The target was RlpA, a probable endolytic peptidoglycan transglycosylase. Its binding site was made mostly of loops, with some strand and helix, and presented a mixture of charged and aromatic side chains.

Target sequence: MQYRFNILTFLLLSVLAMASCSRKTAPAGSETGSGKFRREKGKASYYADKFDGRKTASGEIFRQNKLTAAHRTLPFGTMVTVKNLANGKTVTVRVNDRGPFVSGRIIDLSRAAANAIDIVKQGVASVEISYR

Starting minibinder, 73 residues: EDTIERFKRQLRPVLMELKRMGLSKEDIMERMRDNVDRAVEQNREELLEYYEEGDLEEILEEIVRFIRRKLNQ

Here is the predicted structure of the unmutated complex.
């Protein structure tokens, strides 16, 4: 149970991330972006059904019907808004896993999240993700 | 061969992150196995350019053994 602390893990990672930014030459200067989202463009895909019920890297059980995602480096618990660039639809997901491990792909979505922005029909889609 | 080494390189940071979280070897292996399975599945077409159909399970097990060896170091 302790290694599955979604909220506690998010808070701890947030603190560590802020400390890391403070140690760079631009101390919490990112605060000047006050509520400003960071953005990343790339390809998105979604989990194959065989992964429903398997444990994610965060320790949480992956469910295709939850609005969650995999990202290579974002802290677990990060809320990410995903915009399908082909149709402009958006969905907000919580990072609870690592990956994808394909060059050019930046995020893997649950089926529920992929359905919300019509990625399932496209298979792989160009997206812009926003997060703070 | 390059594809498998790329998997190892991409999975290494995740392994180090899980070790930093203080997880037991068993917990790390449990979480890494599904990540490895996903990595192989995500690169299926590229792997099949270099390997026979049906070799993907062997590749999965090779990467799993690599992770186990790293945990024992």
């Amino acid at each position: 149970m302790q290694y599955r602390f979604n909220i506690l893990t998010f808070l701890l990672l947030s603190v560590l991330a802020m400390a890391s930014c403070s140690r760079k030459t631009a101390p919490a200067g990112s605060e000047t972006g006050s509520g400003k989202f960071r953005r990343e463009k790339g390809k998105a895909s979604y989990y194959a059904d065989k992964f429903d019920g398997r444990k994610t890297a965060s320790g949480e059980i992956f469910r295709q019907n939850k609005l969650t995602a995999a990202h290579r480096t974002l802290p677990f618990g990060t809320m990410v808004t995903v915009k399908n660039l082909a149709n402009g639809k958006t969905v907000t997901v919580r990072v609870n896993d690592r990956g994808p491990f394909v060059s050019g792909r930046i995020i893997d979505l649950s089926r529920a999240a992929a359905n919300a922005i019509d990625i399932v029909k496209q298979g792989v889609a160009s997206v812009e993700i926003s997060y703070r | 061969e390059d594809t498998i080494e790329r998997f190892k390189r991409q999975l290494r940071p995740v392994l180090m992150e899980l070790k930093r979280m203080g997880l037991s070897k068993e917990d790390i292996m449990e979480r890494m196995r599904d990540n490895v399975d996903r990595a192989v599945e995500q690169n299926r077409e590229e792997l099949l350019e270099y390997y026979e159909e049906g070799d993907l399970e062997e590749i999965l097990e090779e990467i799993v053994r690599f992770i186990r060896r790293k945990l024992n170091q």

The binder's first helix lay against target R98 and F101. Its second helix ran across the target stretch from Y47 to A57 and also reached the D97–V102 loop and D108. All structures and outcomes here came from computational predictions of the interface, and none from measurement. Each mutant was made from, and compared with, the best design up to that point, called the baseline.

With Q42E, in the second helix, computed binding went down sharply. Binder Q42 had rested against target P100 and V102 and hydrogen-bonded to D108 and the F101 backbone. The mutant could not be placed reliably on the target. Glutamate has nearly the shape of glutamine, but it cannot donate a hydrogen bond, and its charge was probably unwelcome beside target D108.

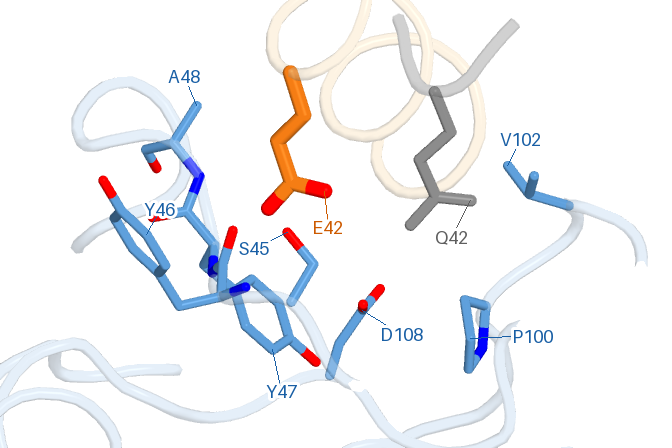
Q42E laid onto the baseline pose near target P100, V102 and D108, with the old side chain gray, the new one orange and target residues blue. The close-ups each come from a single predicted structure, whose polar contacts are dashed; the text follows the consensus of the predictions, so the two can differ.

R31P came out far behind in the prediction. Binder R31, in the second helix, had lain along target K55 and A57 and hydrogen-bonded to the A57 backbone. No dependable bound arrangement emerged with proline. It lacks arginine's reach and also the backbone NH that a helix needs, so lost contacts and a distorted helix could both have contributed.

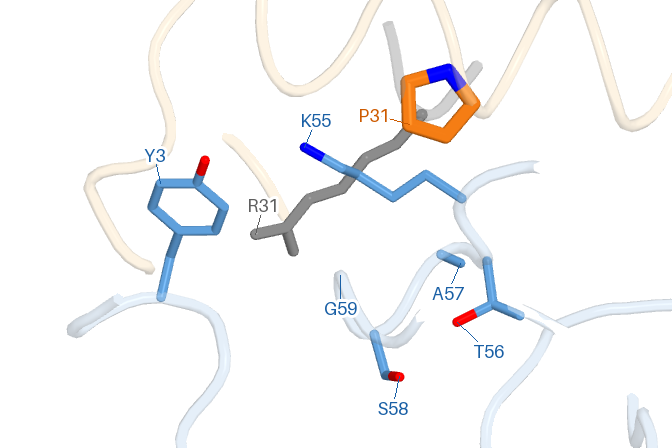
R31P superimposed on the baseline pose, beside target K55, A57, S58 and G59.

The modelled interface deteriorated greatly with D37S. From the second helix, binder D37 had formed salt bridges with target K50 and R54 and leaned on F51, whereas serine only grazed K50 and F51. Elsewhere, binder E30 stopped packing against target K55, and binder Q42 lost its contact with target P100 and its bond to the F101 backbone. The carboxylate may therefore have steadied the helix well beyond its own position.

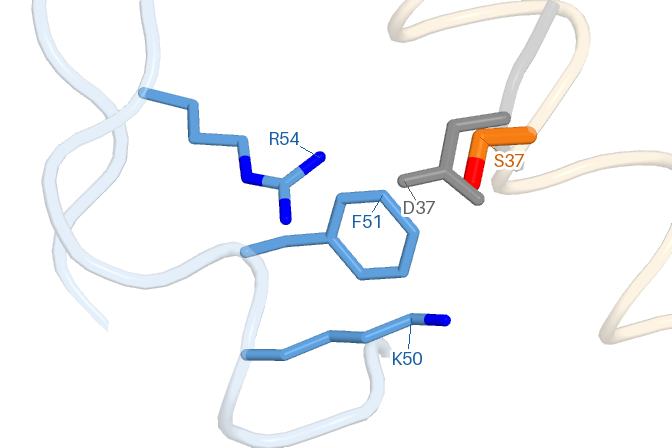
D37S with target K50, F51 and R54.

E30K was much less likely to bind, by the model. Binder E30, also in the second helix, had sat against target K55 and formed a salt bridge with it. The mutant's position on the target was uncertain. The simplest reading was that an attractive charge pair had become a repulsive pair of lysines.

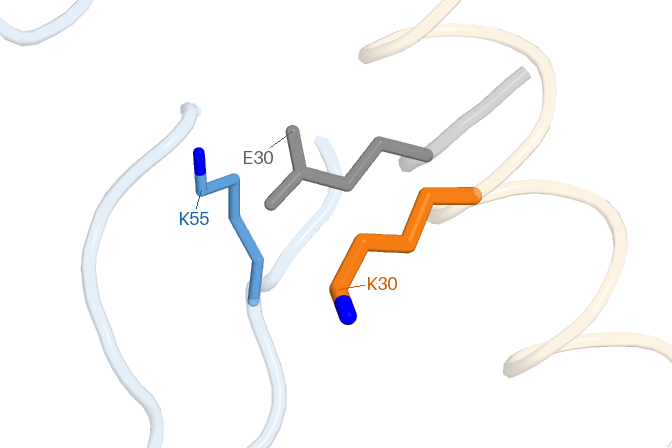
E30K overlaid on the baseline pose next to target K55.

Q42N came out far ahead in the prediction and became the baseline. The shorter amide kept the hydrogen bond to target D108, but gave up the packing against P100 and V102 and the bond to the F101 backbone. New contacts appeared elsewhere: binder R6 bonded to the target F101 backbone, binder E17 met target F76, and binder D27 formed a salt bridge with target K55. Removing a methylene may have let the whole binder settle more favorably while keeping a neutral donor at target D108.

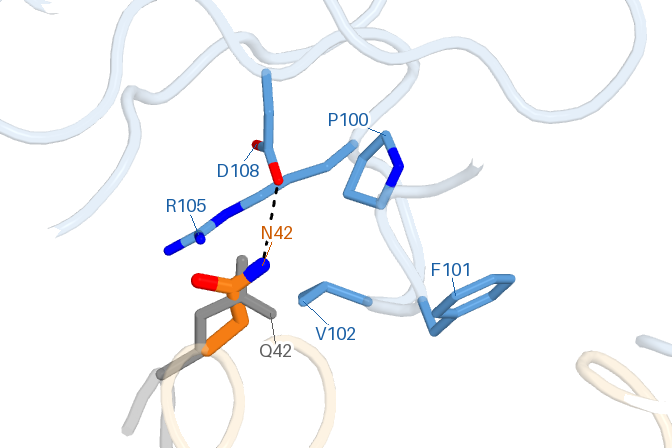
Q42N among target P100, F101, V102, R105 and D108.

D37W, made on the Q42N baseline, sent computed binding steeply down. The aspartate had still paired with target K50 and R54 and touched F51, and the tryptophan mutant found no trustworthy placement. An aromatic ring might seem a good partner for target F51, but it apparently could not stand in for a negative charge between basic residues.

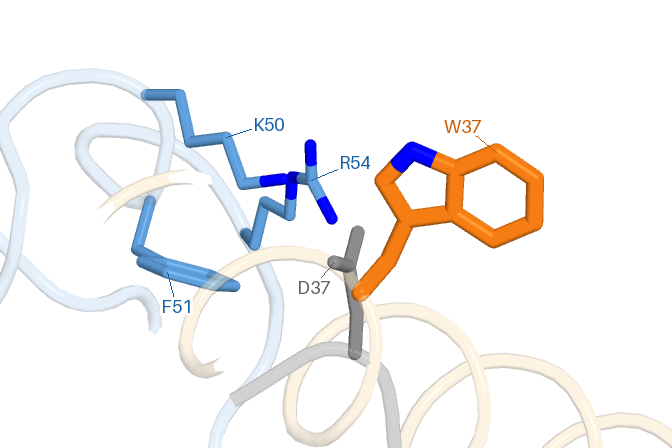
D37W placed on the baseline pose by target K50, F51 and R54.

Under E41R the modelled interface deteriorated severely. Binder E41, a helical turn beyond D37, had contacted target K50 and F51 and made a salt bridge to K50. The prediction did not settle on a complex for the mutant. As at binder position 30, the likely trouble was a positive charge facing a target lysine.

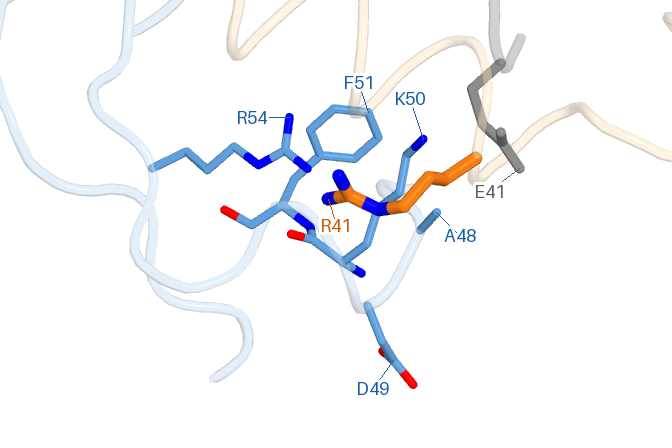
E41R laid onto the baseline pose near target A48, K50, F51 and R54.

E17M, in the first helix, fell far behind in the prediction. Binder E17 had packed against target F76 while forming a salt bridge with R98. Methionine could in principle preserve the nonpolar contact, yet the mutant had no credible bound position. This suggested that the charge pairing was the more important part of the glutamate's role.

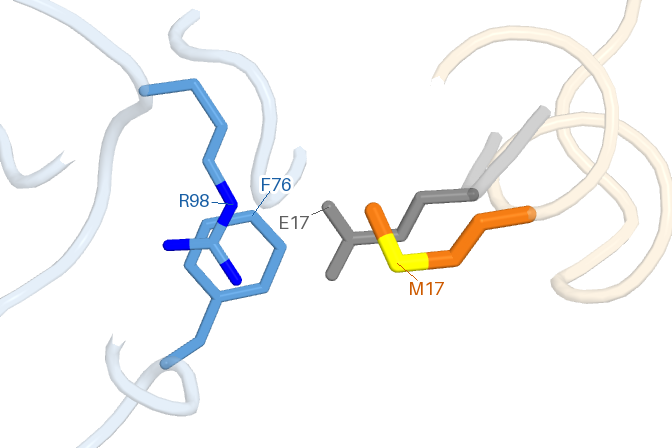
E17M superimposed on the baseline pose with target F76 and R98.

The N42Y mutant was far less likely to bind, by the model. Binder N42 had hydrogen-bonded to target D108, and with tyrosine the docking became unreliable. The large, rigid ring was probably too bulky for a position where the shorter amide had outranked the longer one.

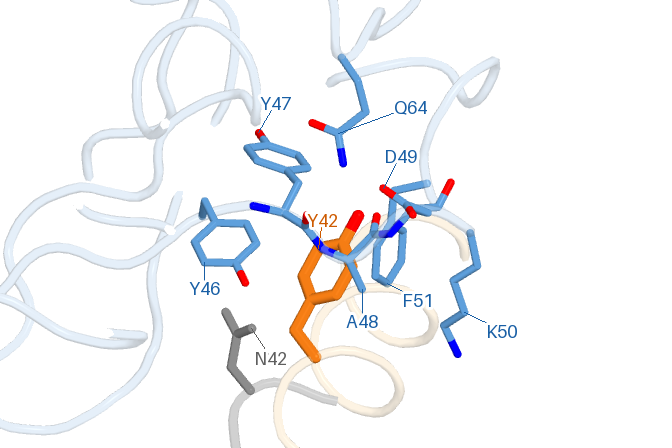
N42Y overlaid on the baseline pose, with target Y46, Y47, A48 and F51.

Computed binding dropped a long way with V14D. Binder V14, in the first helix, had made a nonpolar contact with target R98, and the mutant yielded no well-defined complex. Although aspartate can pair with arginine, here it may have been stripped of water without reaching a good salt-bridge geometry. A nearby positive charge was evidently not enough to make an acid suitable.

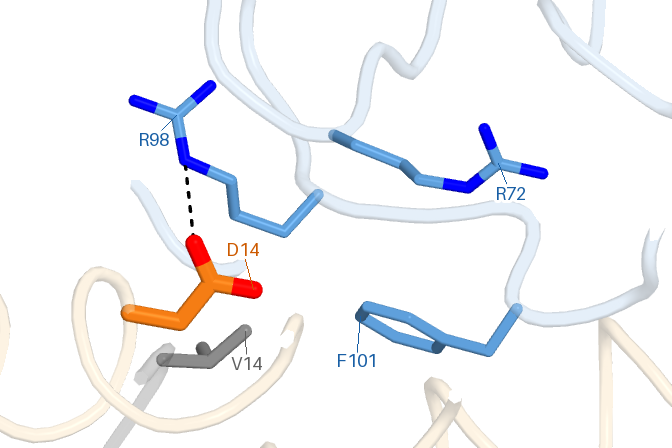
V14D beside target R72, R98 and F101.

D37I made the modelled interface deteriorate heavily. Isoleucine could not reproduce the aspartate's salt bridges to target K50 and R54, and the binder's placement was left in doubt. Small polar, aromatic and aliphatic replacements had all fared badly here, which pointed to the missing carboxylate as their shared problem.

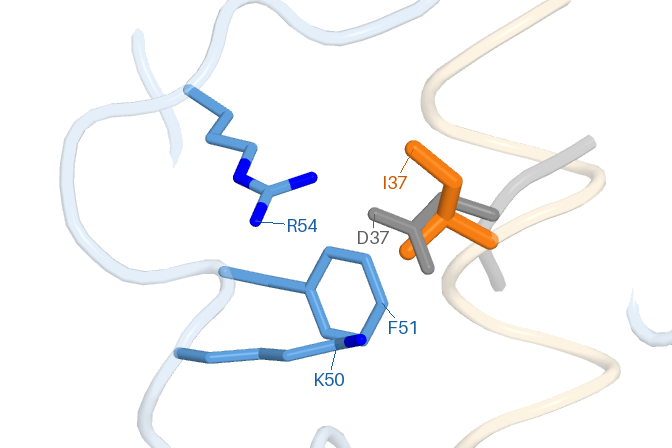
D37I set onto the baseline pose near target K50, F51 and R54.

R6E trailed the baseline by a wide margin in the prediction. Binder R6, early in the first helix, had hydrogen-bonded to the backbone of target F101. The mutant could not be positioned with confidence. Glutamate has no side-chain donor to offer a backbone carbonyl, which was one possible cause, although the charge reversal could have had wider effects.

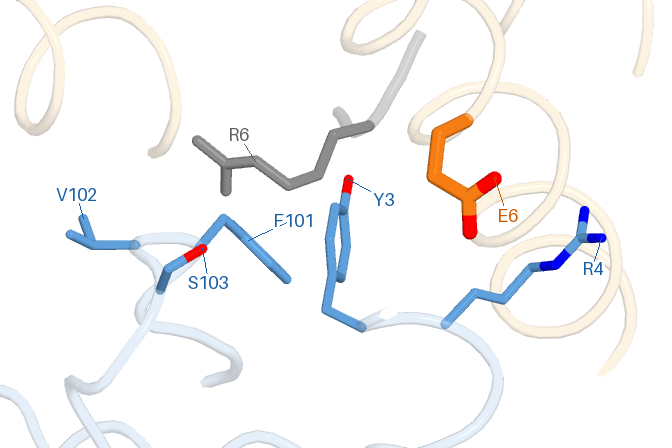
R6E laid onto the baseline pose by target F101, V102 and S103.

With D34N, computed binding went up, and the change joined Q42N in the baseline. Binder D34, in the second helix, had packed against target R54 and formed a salt bridge with it. Asparagine kept the packing and exchanged the salt bridge for a hydrogen bond to the target K55 backbone. Binder E41 also gained a contact with target A48, and binder N42 a bond to the target F101 backbone. Since binder D37 already paired with target R54, the charge at position 34 may have been worth less than an amide able to engage the backbone.

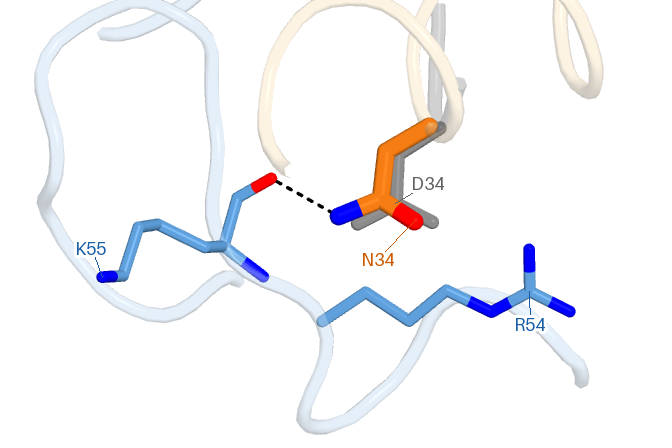
D34N with target R54 and K55.

D2T came out about level in the prediction and was not carried forward. The position lay in a loop at the binder's N-terminus, where neither aspartate nor threonine made any lasting contact with the target.

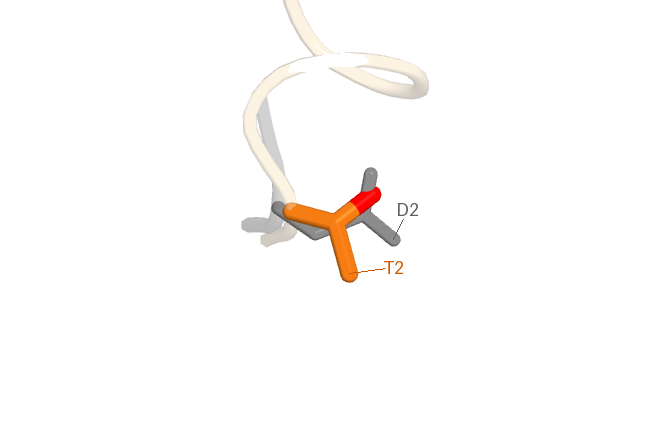
D2T, with no target residue near enough to be drawn.

N42E left the binder much less likely to bind, by the model. Binder N42 had touched target V102 and hydrogen-bonded to D108 and the F101 backbone. Glutamate kept the backbone bond and packed against P100 and V102, but brought its negative charge close to D108. The binder shifted, and its R6, Q10 and L11 lost their contacts with target F101. Near the target's N-terminus, binder T3 now met target L8, and binder F7 met target L12 and V15. As with Q42E, repulsion from target D108 was the likely cause, and the added packing did not make up for it.

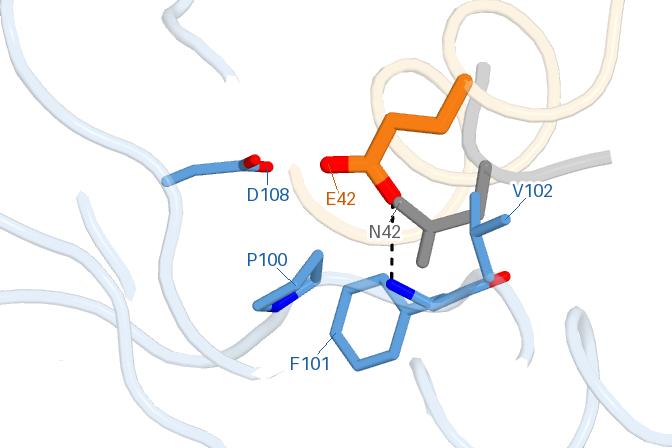
N42E near target P100, F101, V102 and D108, with the baseline binder laid onto the new pose.

Computed binding was essentially unchanged by L11E, so the baseline kept its leucine. Either side chain at this first-helix position rested against target F101. In the mutant, binder V14 gained a contact with F101, while binder R6 and N35 lost theirs, and N35 moved its hydrogen bond from target D97 to the R98 backbone. The glutamate's methylenes perhaps supplied enough packing, with the other gains and losses roughly cancelling.

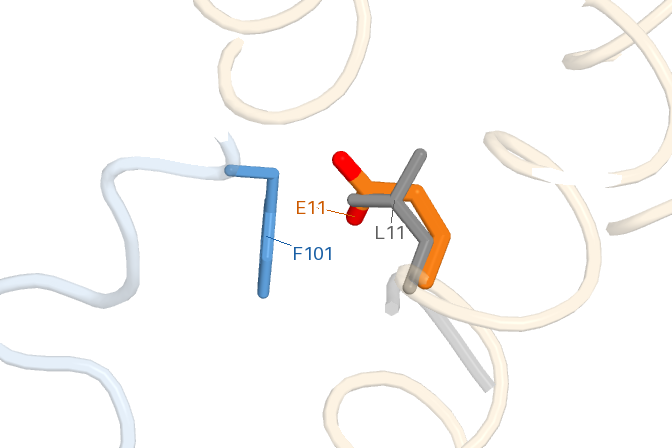
L11E next to target F101.

The modelled interface deteriorated with R31G, and the change was not kept. Binder R31 had stretched over target K55, A57 and G59 and hydrogen-bonded to the backbone of A57 and S58. Glycine scarcely reached K55, T56 and A57. The binder moved so that its L18 and M21 replaced E17 against target F76, and its E41 no longer packed against target A48 and K50. Together with R31P, this suggested a need for a long, hydrogen-bonding side chain, though both replacements are also poor helix formers.

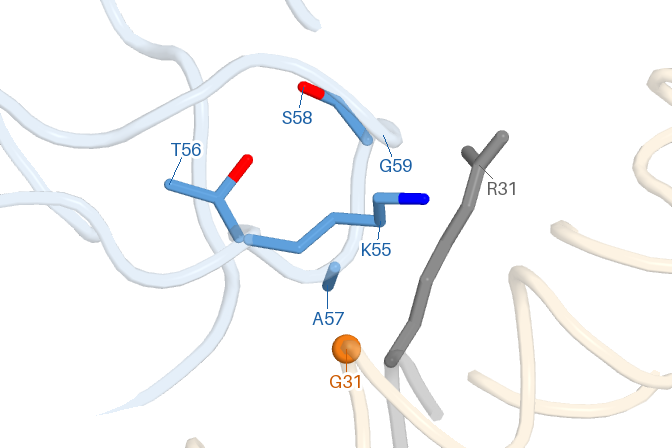
R31G alongside target K55, T56, A57, S58 and G59.

The best design of the series carried Q42N and D34N. It came out far ahead of the start in the prediction, and its interface was modelled with confidence.

Final sequence: EDTIERFKRQLRPVLMELKRMGLSKEDIMERMRNNVDRAVENNREELLEYYEEGDLEEILEEIVRFIRRKLNQ

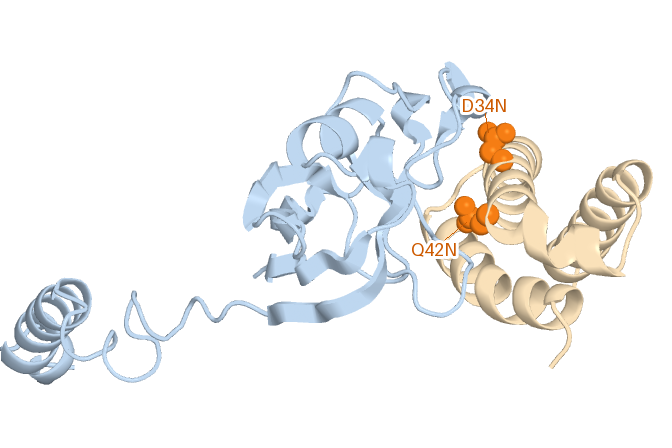
The whole final complex, with the target pale blue, the binder pale orange and the changed side chains, N34 and N42, as orange spheres.

Against this target, the predictions favored acidic binder residues facing the site's basic ones: E17 at target R98, E30 at K55, D37 at K50 and R54, and E41 at K50. They preferred a short neutral amide at binder position 42, beside target D108 and the F101 backbone, and at position 34, beside the target K55 backbone. Arginine was favored over the replacements tried at binder positions 6 and 31, where it reached the target backbone, and nonpolar valine over aspartate at position 14. Binder R38 paired with target D97 and D108 and lay against Y47 and F51, while binder Q10, N35, A39 and N43 gathered around target F101, but these were never varied. Binder positions 2 and 11 tolerated the changes tried. The predictions disfavored removing or reversing the charge at 17, 30, 37 or 41, an acid at 6, 14 or 42, a bulky ring at 42, and proline or glycine at 31.